# Tuning an antibody Fv against a DUF6922 protein

A tryptophan on a helix, with its broad, flat indole ring, is the landmark of this site. Around it lie aliphatic side chains, a few charges and a short loop. The target is a DUF6922 domain-containing protein from Bacteroidota, possibly just one domain of it, and the binder is an antibody Fv. Every structure and binding effect here is inferred by computation, not observed.

Target sequence: MNELAISKKAFWDIDFTALDPERSALFIMQKVFNYGPWDDQIALLRYYGAERIKQEIVHATYLRESVISFLCTVLQLQKTDFECYSKKQSHPLPWPY

Starting design: VH: QVQLVQSGAEVKKPGSSVKVSCKASGGSFSEENMLISWVRQAPGQGLEWMGGIFPIIDLTNYAQKFQGRVTITADESTSTAYMELSSLRSEDTAVYYCARLTAKGVLDVWGQGTTVTVSS VL: DIQMTQSPSSVSTSVGDRVTITCRASQDILKYLAWYQQKPGKAPKLLIYDANKLQSGVPSRFSGSGSGTDFTLTISTLQPEDFATYYCQQHLNPPFTFGGGTKVDIK

This is the structural model for those sequences.
């Protein structure tokens, strides 16, 4: 975080200055990929690297469909690798989208 | 708008290597956050994805079939991607395309193609 | 890998005809299906993505439908410039795989 600054835009509900990139990696990834500006998303890809992101992001509790598609394309992940994608498929919504 | 221009046709002998270039114009790799894929098409055959690169973070990926024989690189300063295929065989005779891969996984801008002929 | 099967492999048709091409995926790919047009000696051109969304600049006579495993490309009124080979591609998961193609020829 200190080497590559990210904005606080995705972190409306916490103290941004208290975030530790190593201890809160998944939380930061989930917030930034879902809600952060593109420059911050690129900063995460550079900072954490592809392998660390693949290890963490599959455990996210929520990711937008467009985020899952992007990460699959860039990181060679399958949509079924994501816990939140697999959970949604096994409990379909009661109405069409 | 964005165009991809590839290097010219090549005739190669078995066992050699070929390196094809793909230059973006009407936009740059960094300004457009381009992902570049390579797709080949053997004569009379369908399309086969080989691999790609996300130049802004220097991230490459390869189809398993080509792992170990293909090397994909990019030069951000010139907005040019390269695909090198080594240990060429006659069955590598094909047209090689570069294309922009969108975040959705579709190929929305294509280069004109580069014919590579491998003959003994 | 997700296998994509197109049918027919070719169709002979006339200007003004309605042409229908089908594509089947080996597993559920939801809406994540794209269609490309390729003319001899030219690169493929994206026509449709997300099964039914028309790419910018593509004529409205092209339309797509389907979800799950079965998809259709329709050309409502074939024009002379539409004689080409058409490919489907799944864009659910890498590796992104293509169908074998359908050649639309003049009768």
């Amino acid at each position: 975080m200190n080497e590559l600054a990210i904005s606080k835009k995705a972190f409306w509900d916490i103290d941004f200055t208290a975030l530790d990139p190593e201890r809160s990696a998944l939380f930061i990834m989930q917030k930034v990929f879902n809600y952060g500006p593109w420059d911050d998303q690129i900063a995460l890809l550079r900072y954490y690297g592809a392998e660390r992101i693949k290890q963490e992001i599959v455990h996210a509790t929520y990711l937008r469909e467009s985020v899952i598609s992007f990460l699959c394309t860039v990181l060679q992940l399958q949509k079924t690798d994501f816990e939140c994608y697999s959970k949604k498929q096994s409990h379909p919504l009661p109405w069409p989208y | 708008q964005v165009q991809l221009v590839q290097s010219g046709a090549e005739v190669k002998k078995p066992g050699s290597s070929v390196k094809v270039s793909c230059k973006a114009s009407g936009g740059s790799f960094s300004e457009e956050n381009m992902l570049i894929s390579w797709v080949r098409q053997a004569p009379g055959q369908g399309l086969e994805w080989m691999g790609g690169i996300f130049p802004i973070i220097d991230l490459t990926n390869y189809a398993q079939k080509f792992q170990g024989r293909v090397t994909i690189t990019a030069d951000e300063s010139t907005s040019t991607a390269y695909m090198e295929l080594s240990s060429l065989r006659s069955e590598d005779t094909a047209v090689y395309y570069c294309a922009r891969l969108t975040a959705k996984g579709v190929l929305d801008v294509w280069g004109q193609g580069t014919t590579v002929t491998v003959s003994s | 890998d997700i296998q994509m099967t197109q049918s027919p492999s070719s169709v002979s048709t006339s200007v003004g005809d309605r042409v229908t091409i089908t594509c089947r995926a080996s597993q559920d790919i939801l809406k994540y299906l794209a269609w490309y047009q390729q003319k001899p000696g030219k690169a493929p051109k994206l026509l449709i993505y997300d099964a039914n969304k028309l790419q910018s600049g593509v004529p409205s006579r092209f339309s797509g439908s389907g979800s799950g495993t079965d998809f259709t490309l329709t050309i409502s009124t074939l024009q002379p410039e539409d004689f080409a080979t058409y490919y489907c591609q799944q864009h659910l998961n890498p590796p992104f795989t293509f169908g074998g193609g359908t050649k639309v020829d003049i009768k």

Numbering runs sequentially along each chain. Antibody residues are marked heavy-chain or light-chain, and the rest belong to the target. Each design adds a mutation to the working design, the best so far, and is compared with it.

## Light-chain K31N

Light-chain K31, in CDR-L1, forms a salt bridge with target E65. Can a neutral asparagine stand in?

Result: The model rates this design much less likely to bind and cannot place it reliably. Asparagine is shorter and uncharged, so losing the salt bridge is the probable cause.

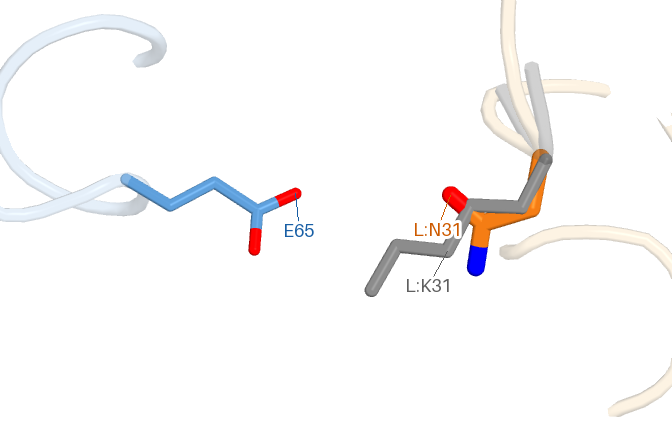
Light-chain K31N laid onto the earlier pose beside target E65, with the old side chain gray, the new one orange and the target blue. Only one of the repeated predictions is pictured each time, with dashes for its possible hydrogen bonds; the text follows the consensus of the predictions, so the two can differ.

## Light-chain P94R

In CDR-L3, light-chain P94 rests against target C72 and Q76, and its backbone hydrogen-bonds to Q78. What does arginine do here?

Result: Predicted binding becomes less likely, and the pose is uncertain. Proline's compact ring restrains the backbone, which a long, flexible side chain may fail to do.

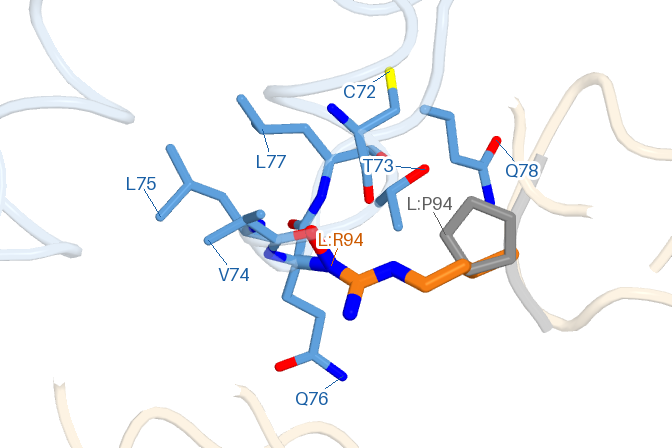
Light-chain P94R with target residues C72 through Q78.

## Heavy-chain L101S

Heavy-chain L101, in CDR-H3, leans on target T73. Is a small, polar serine enough?

Result: The modelled chance of binding drops sharply, with no dependable pose. Serine probably covers too little of the threonine, and leucine may also support its own loop.

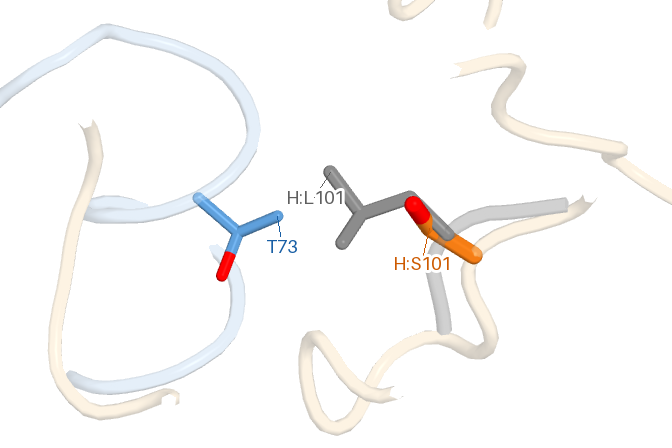
Heavy-chain L101S laid onto the earlier pose near target T73.

## Light-chain P94M

Would nonpolar methionine suit the place light-chain P94 occupies beside target C72, Q76 and Q78?

Result: This design is far less likely to bind, by the model, and its placement is unresolved. Since charged and nonpolar replacements both lose ground, proline's shape and rigidity seem to be what counts.

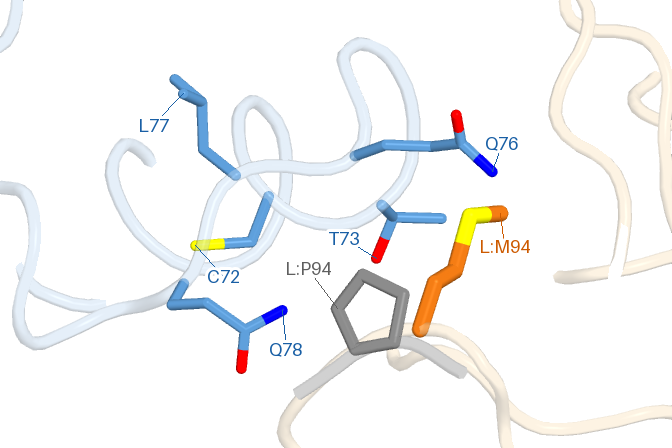
Light-chain P94M laid onto the earlier pose near target C72, Q76 and Q78.

## Light-chain N93R

Light-chain N93, in CDR-L3, lies against target Q78 and hydrogen-bonds to it and to the backbone of K79. Can arginine take over?

Result: Binding is predicted to be much less likely, and no trustworthy pose emerges. Asparagine's short amide both donates and accepts hydrogen bonds, and arginine may be too long to reproduce that geometry.

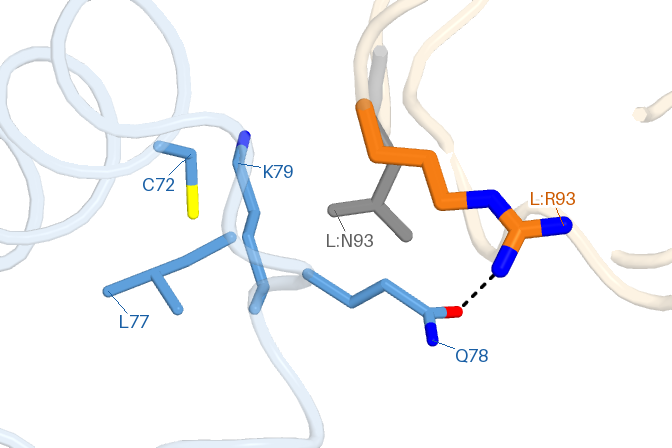
Light-chain N93R near target Q78 and K79.

## Light-chain Y32N

Light-chain Y32, in CDR-L1, hydrogen-bonds to target E65 and lies alongside K79. How does asparagine compare?

Result: The model finds the design far less likely to bind and leaves its position in doubt. Asparagine can hydrogen-bond, but presumably lacks the reach and ring surface to serve both partners.

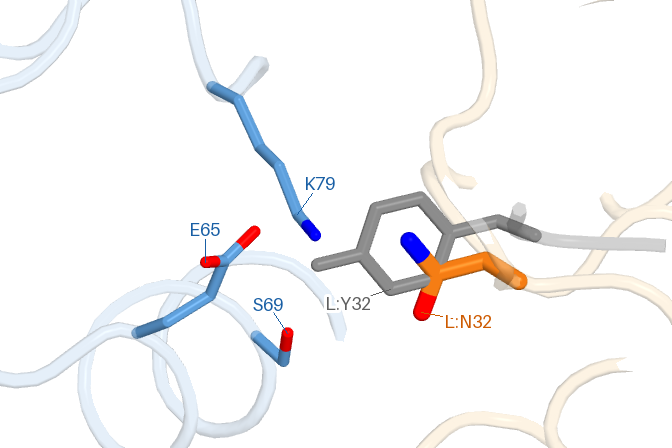
Light-chain Y32N with target E65, S69 and K79.

## Light-chain N93Y

Could tyrosine supply the hydrogen bonds that light-chain N93 makes to target Q78 and the K79 backbone?

Result: The predicted likelihood of binding falls steeply, again without a reliable pose. Like arginine, tyrosine carries its polar group far from the backbone, suggesting that this spot needs a short side chain.

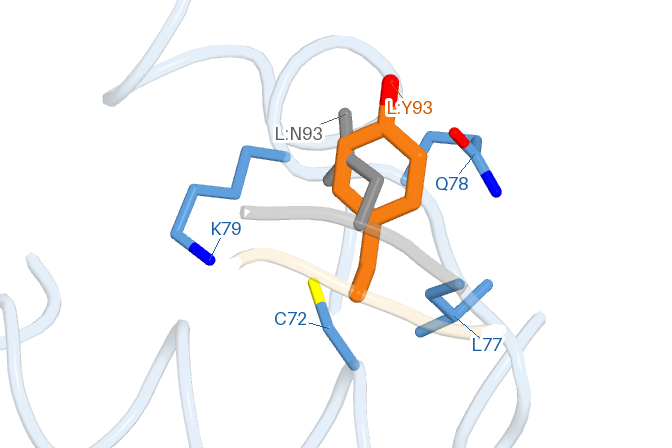
Light-chain N93Y laid onto the earlier pose near target Q78 and K79.

## Heavy-chain N33K

Heavy-chain N33, in CDR-H1, touches the site's tryptophan, target W38, and hydrogen-bonds to it. What happens with lysine?

Result: The design is more likely to bind, by the model, and becomes the working design. Lysine keeps contact with W38 but gives up the hydrogen bond, and heavy-chain I57 loses touch with target R46. Those losses don't explain the gain, though lysine's long hydrocarbon stem and positive tip may suit an aromatic ring.

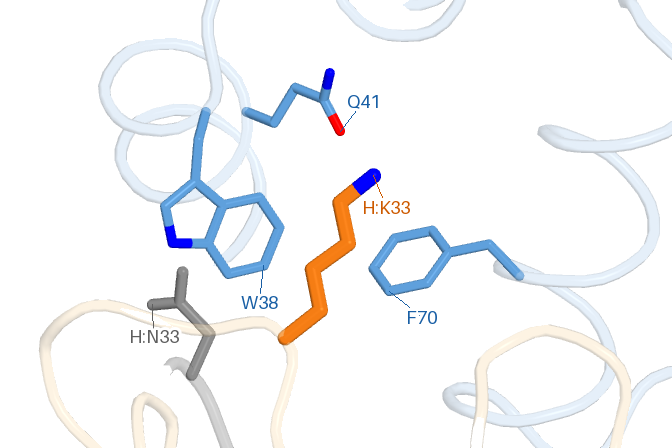
Heavy-chain N33K with target W38, Q41 and F70.

## Heavy-chain I57L

Heavy-chain I57, in CDR-H2, now rests on target L45. Does its isomer leucine behave the same way?

Result: The model judges binding less likely. Leucine reaches both L45 and R46, heavy-chain L35 meets target F70, and heavy-chain N61 hydrogen-bonds to the T73 backbone. However, the backbone hydrogen bonds from heavy-chain I56 to target R46 and heavy-chain A103 to target T73 disappear, which may outweigh the additions.

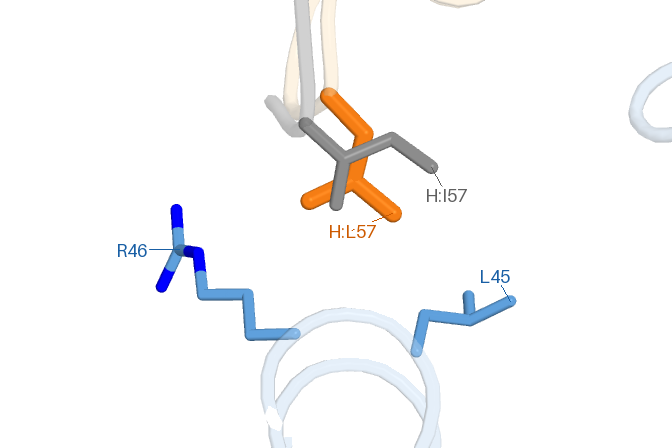
Heavy-chain I57L with target L45 and R46.

## Heavy-chain F54A

The ring of heavy-chain F54, in CDR-H2, nestles among target W38, I42 and V74. What if it is trimmed to alanine?

Result: The design is much less likely to bind in the model, which settles on no convincing pose. A methyl group would probably leave a gap in this hydrophobic patch.

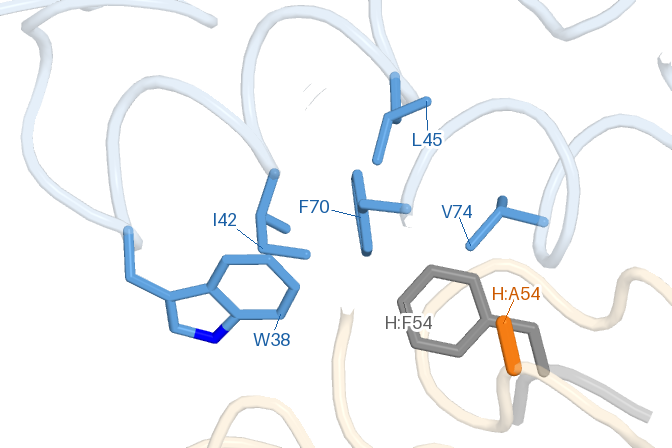
Heavy-chain F54A with target W38, I42, L45, F70 and V74.

## Light-chain L92F

Light-chain L92, in CDR-L3, contacts target K79 and hydrogen-bonds to it through the backbone. How does phenylalanine fit?

Result: Predicted binding becomes more likely, so L92F joins heavy-chain N33K in the working design. Phenylalanine keeps the K79 interactions and extends to target Y85, while light-chain P94 picks up target L77. The larger ring plausibly buries more surface without disturbing the backbone bond.

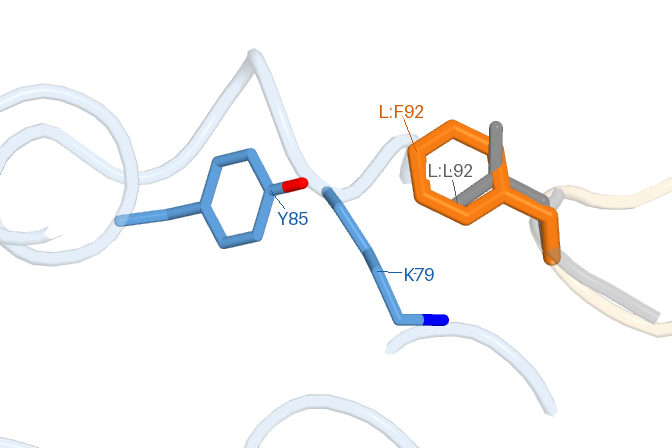
Light-chain L92F with target K79 and Y85.

## Heavy-chain E32D

Heavy-chain E32, in CDR-H1, only grazes target W38. Does shortening it to aspartate matter?

Result: By the model, binding is about as likely as before, and E32 stays. Aspartate makes no lasting target contact. Heavy-chain K33 gains a salt bridge to target D39 and contact with I42, and heavy-chain N61 hydrogen-bonds to the V74 backbone, while heavy-chain L35 loses V74. These shifts apparently bring no net benefit.

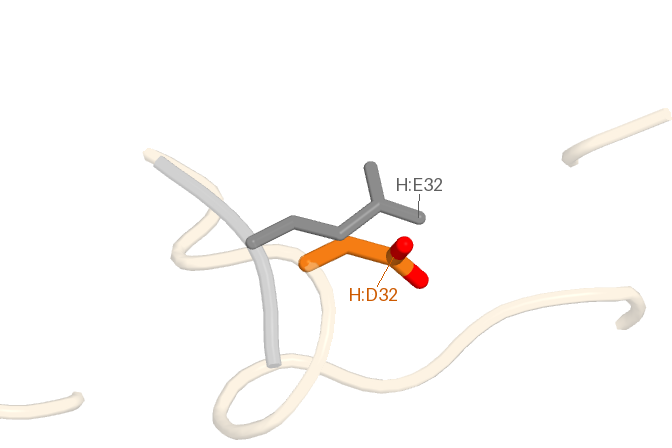
Heavy-chain E32D, with no target residue close enough to be drawn.

## Heavy-chain I56T

Heavy-chain I56, in CDR-H2, touches target I42, and its backbone hydrogen-bonds to R46. Can the more polar threonine do both?

Result: The predicted chance of binding hardly moves, and I56 is kept. Threonine preserves both interactions, probably because it shares isoleucine's branching and the hydrogen bond uses the backbone.

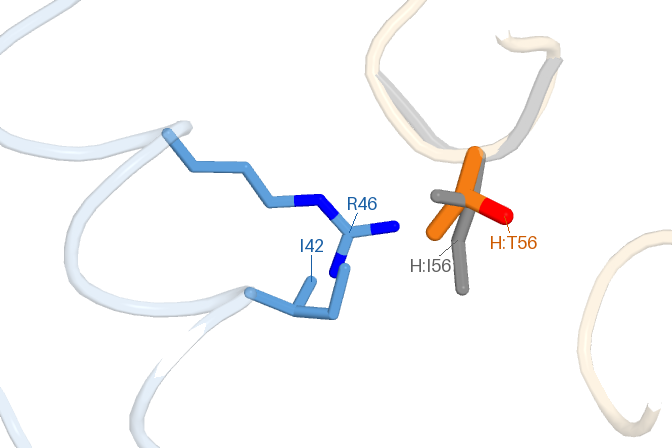
Heavy-chain I56T with target I42 and R46.

## Light-chain F96A

Light-chain F96, in CDR-L3, sits against target T73. What follows from swapping its ring for alanine?

Result: The model sees binding as roughly equally likely, so the working design retains F96. Alanine has no consistent target contact, which implies that the ring contributes little here, unlike that of heavy-chain F54.

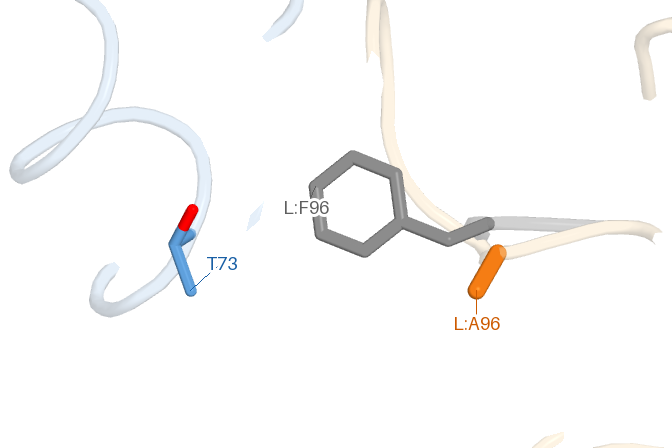
Light-chain F96A near target T73.

## Heavy-chain L35I

Heavy-chain L35, in CDR-H1, meets target V74. Does moving its branch point, as in isoleucine, make a difference?

Result: Binding is predicted to be neither clearly more nor less likely, and L35 remains. Isoleucine only brushes T73 and V74, so close packing here seems dispensable.

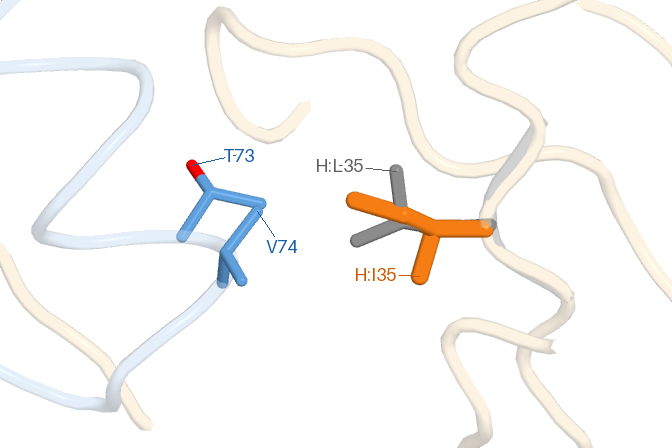
Heavy-chain L35I with target T73 and V74.

## Heavy-chain I57E

Heavy-chain I57 lies against target L45, next to the positively charged R46. What does glutamate do there?

Result: This design is less likely to bind, by the model. Glutamate touches both residues and forms a salt bridge with R46. Heavy-chain L35 gains target F70, heavy-chain I56 gains W38, and the heavy-chain T60 backbone hydrogen-bonds to Q76, while light-chain P94 loses Q76.

As with leucine, the backbone hydrogen bonds of heavy-chain I56 and A103 vanish. That shared loss suggests isoleucine helps seat the heavy-chain loops, and that a new salt bridge does not compensate.

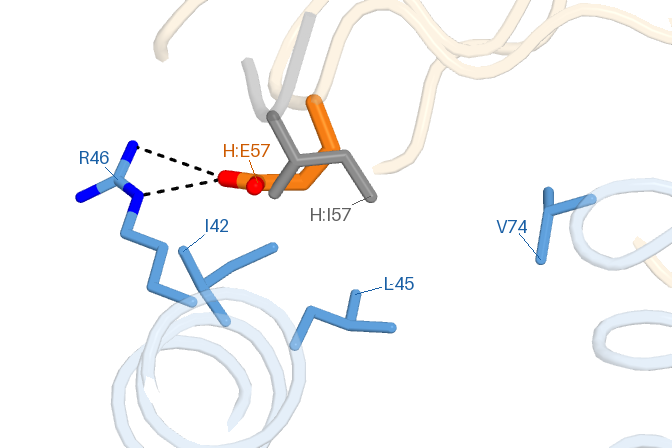
Heavy-chain I57E with target I42, L45, R46 and V74.

## Heavy-chain S30T

Heavy-chain S30, in CDR-H1, has no persistent contact with the target. Does threonine's extra methyl group change anything?

Result: The modelled likelihood of binding is essentially unchanged, and S30 stays. Threonine does not engage the target either, which probably explains the indifference.

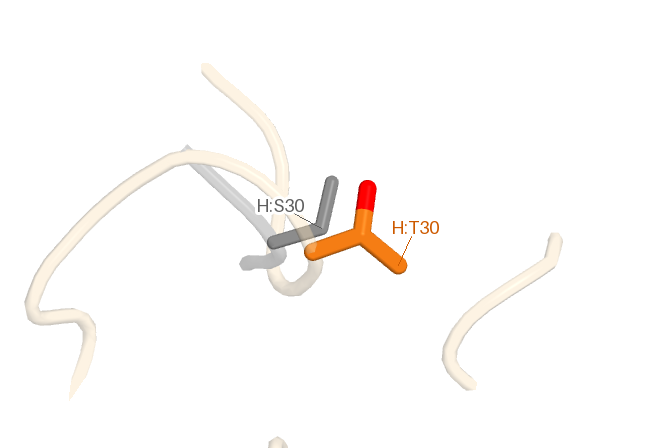
Heavy-chain S30T, with no target residue near enough to be drawn.

## The final design

The best design carries heavy-chain N33K + light-chain L92F. The model rates it far more likely to bind than the start and is confident in its interface.

Final sequence: VH: QVQLVQSGAEVKKPGSSVKVSCKASGGSFSEEKMLISWVRQAPGQGLEWMGGIFPIIDLTNYAQKFQGRVTITADESTSTAYMELSSLRSEDTAVYYCARLTAKGVLDVWGQGTTVTVSS VL: DIQMTQSPSSVSTSVGDRVTITCRASQDILKYLAWYQQKPGKAPKLLIYDANKLQSGVPSRFSGSGSGTDFTLTISTLQPEDFATYYCQQHFNPPFTFGGGTKVDIK

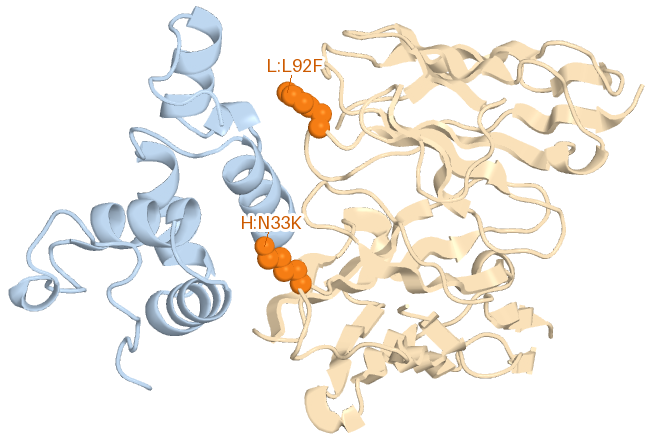
The whole final complex, with the target pale blue, the binder pale orange and the side chains that differ from the start as orange spheres.

## What this target wants

On the heavy-chain side, the predictions favor covering the target's helices with hydrocarbon: an aromatic ring at heavy-chain 54 among W38, I42 and V74, leucine at heavy-chain 101 against T73, and isoleucine at heavy-chain 57 against L45. Lysine is preferred to asparagine at heavy-chain 33, beside W38.

On the light-chain side, they favor a positive charge at light-chain 31 and tyrosine at light-chain 32, both serving target E65. Along the target's Q76 to K79 stretch, light-chain 93 calls for a short amide and light-chain 94 for proline. Phenylalanine at light-chain 92 adds reach to target Y85.

Heavy-chain 30, 32, 35 and 56 tolerate the modest changes tried, and light-chain 96 can even shed its ring. The predictions argue against shrinking heavy-chain F54 or L101, shortening light-chain K31 or Y32, and putting long side chains at light-chain 93 or 94. They also disfavor new contacts that come at the cost of the backbone hydrogen bonds to target R46 and T73.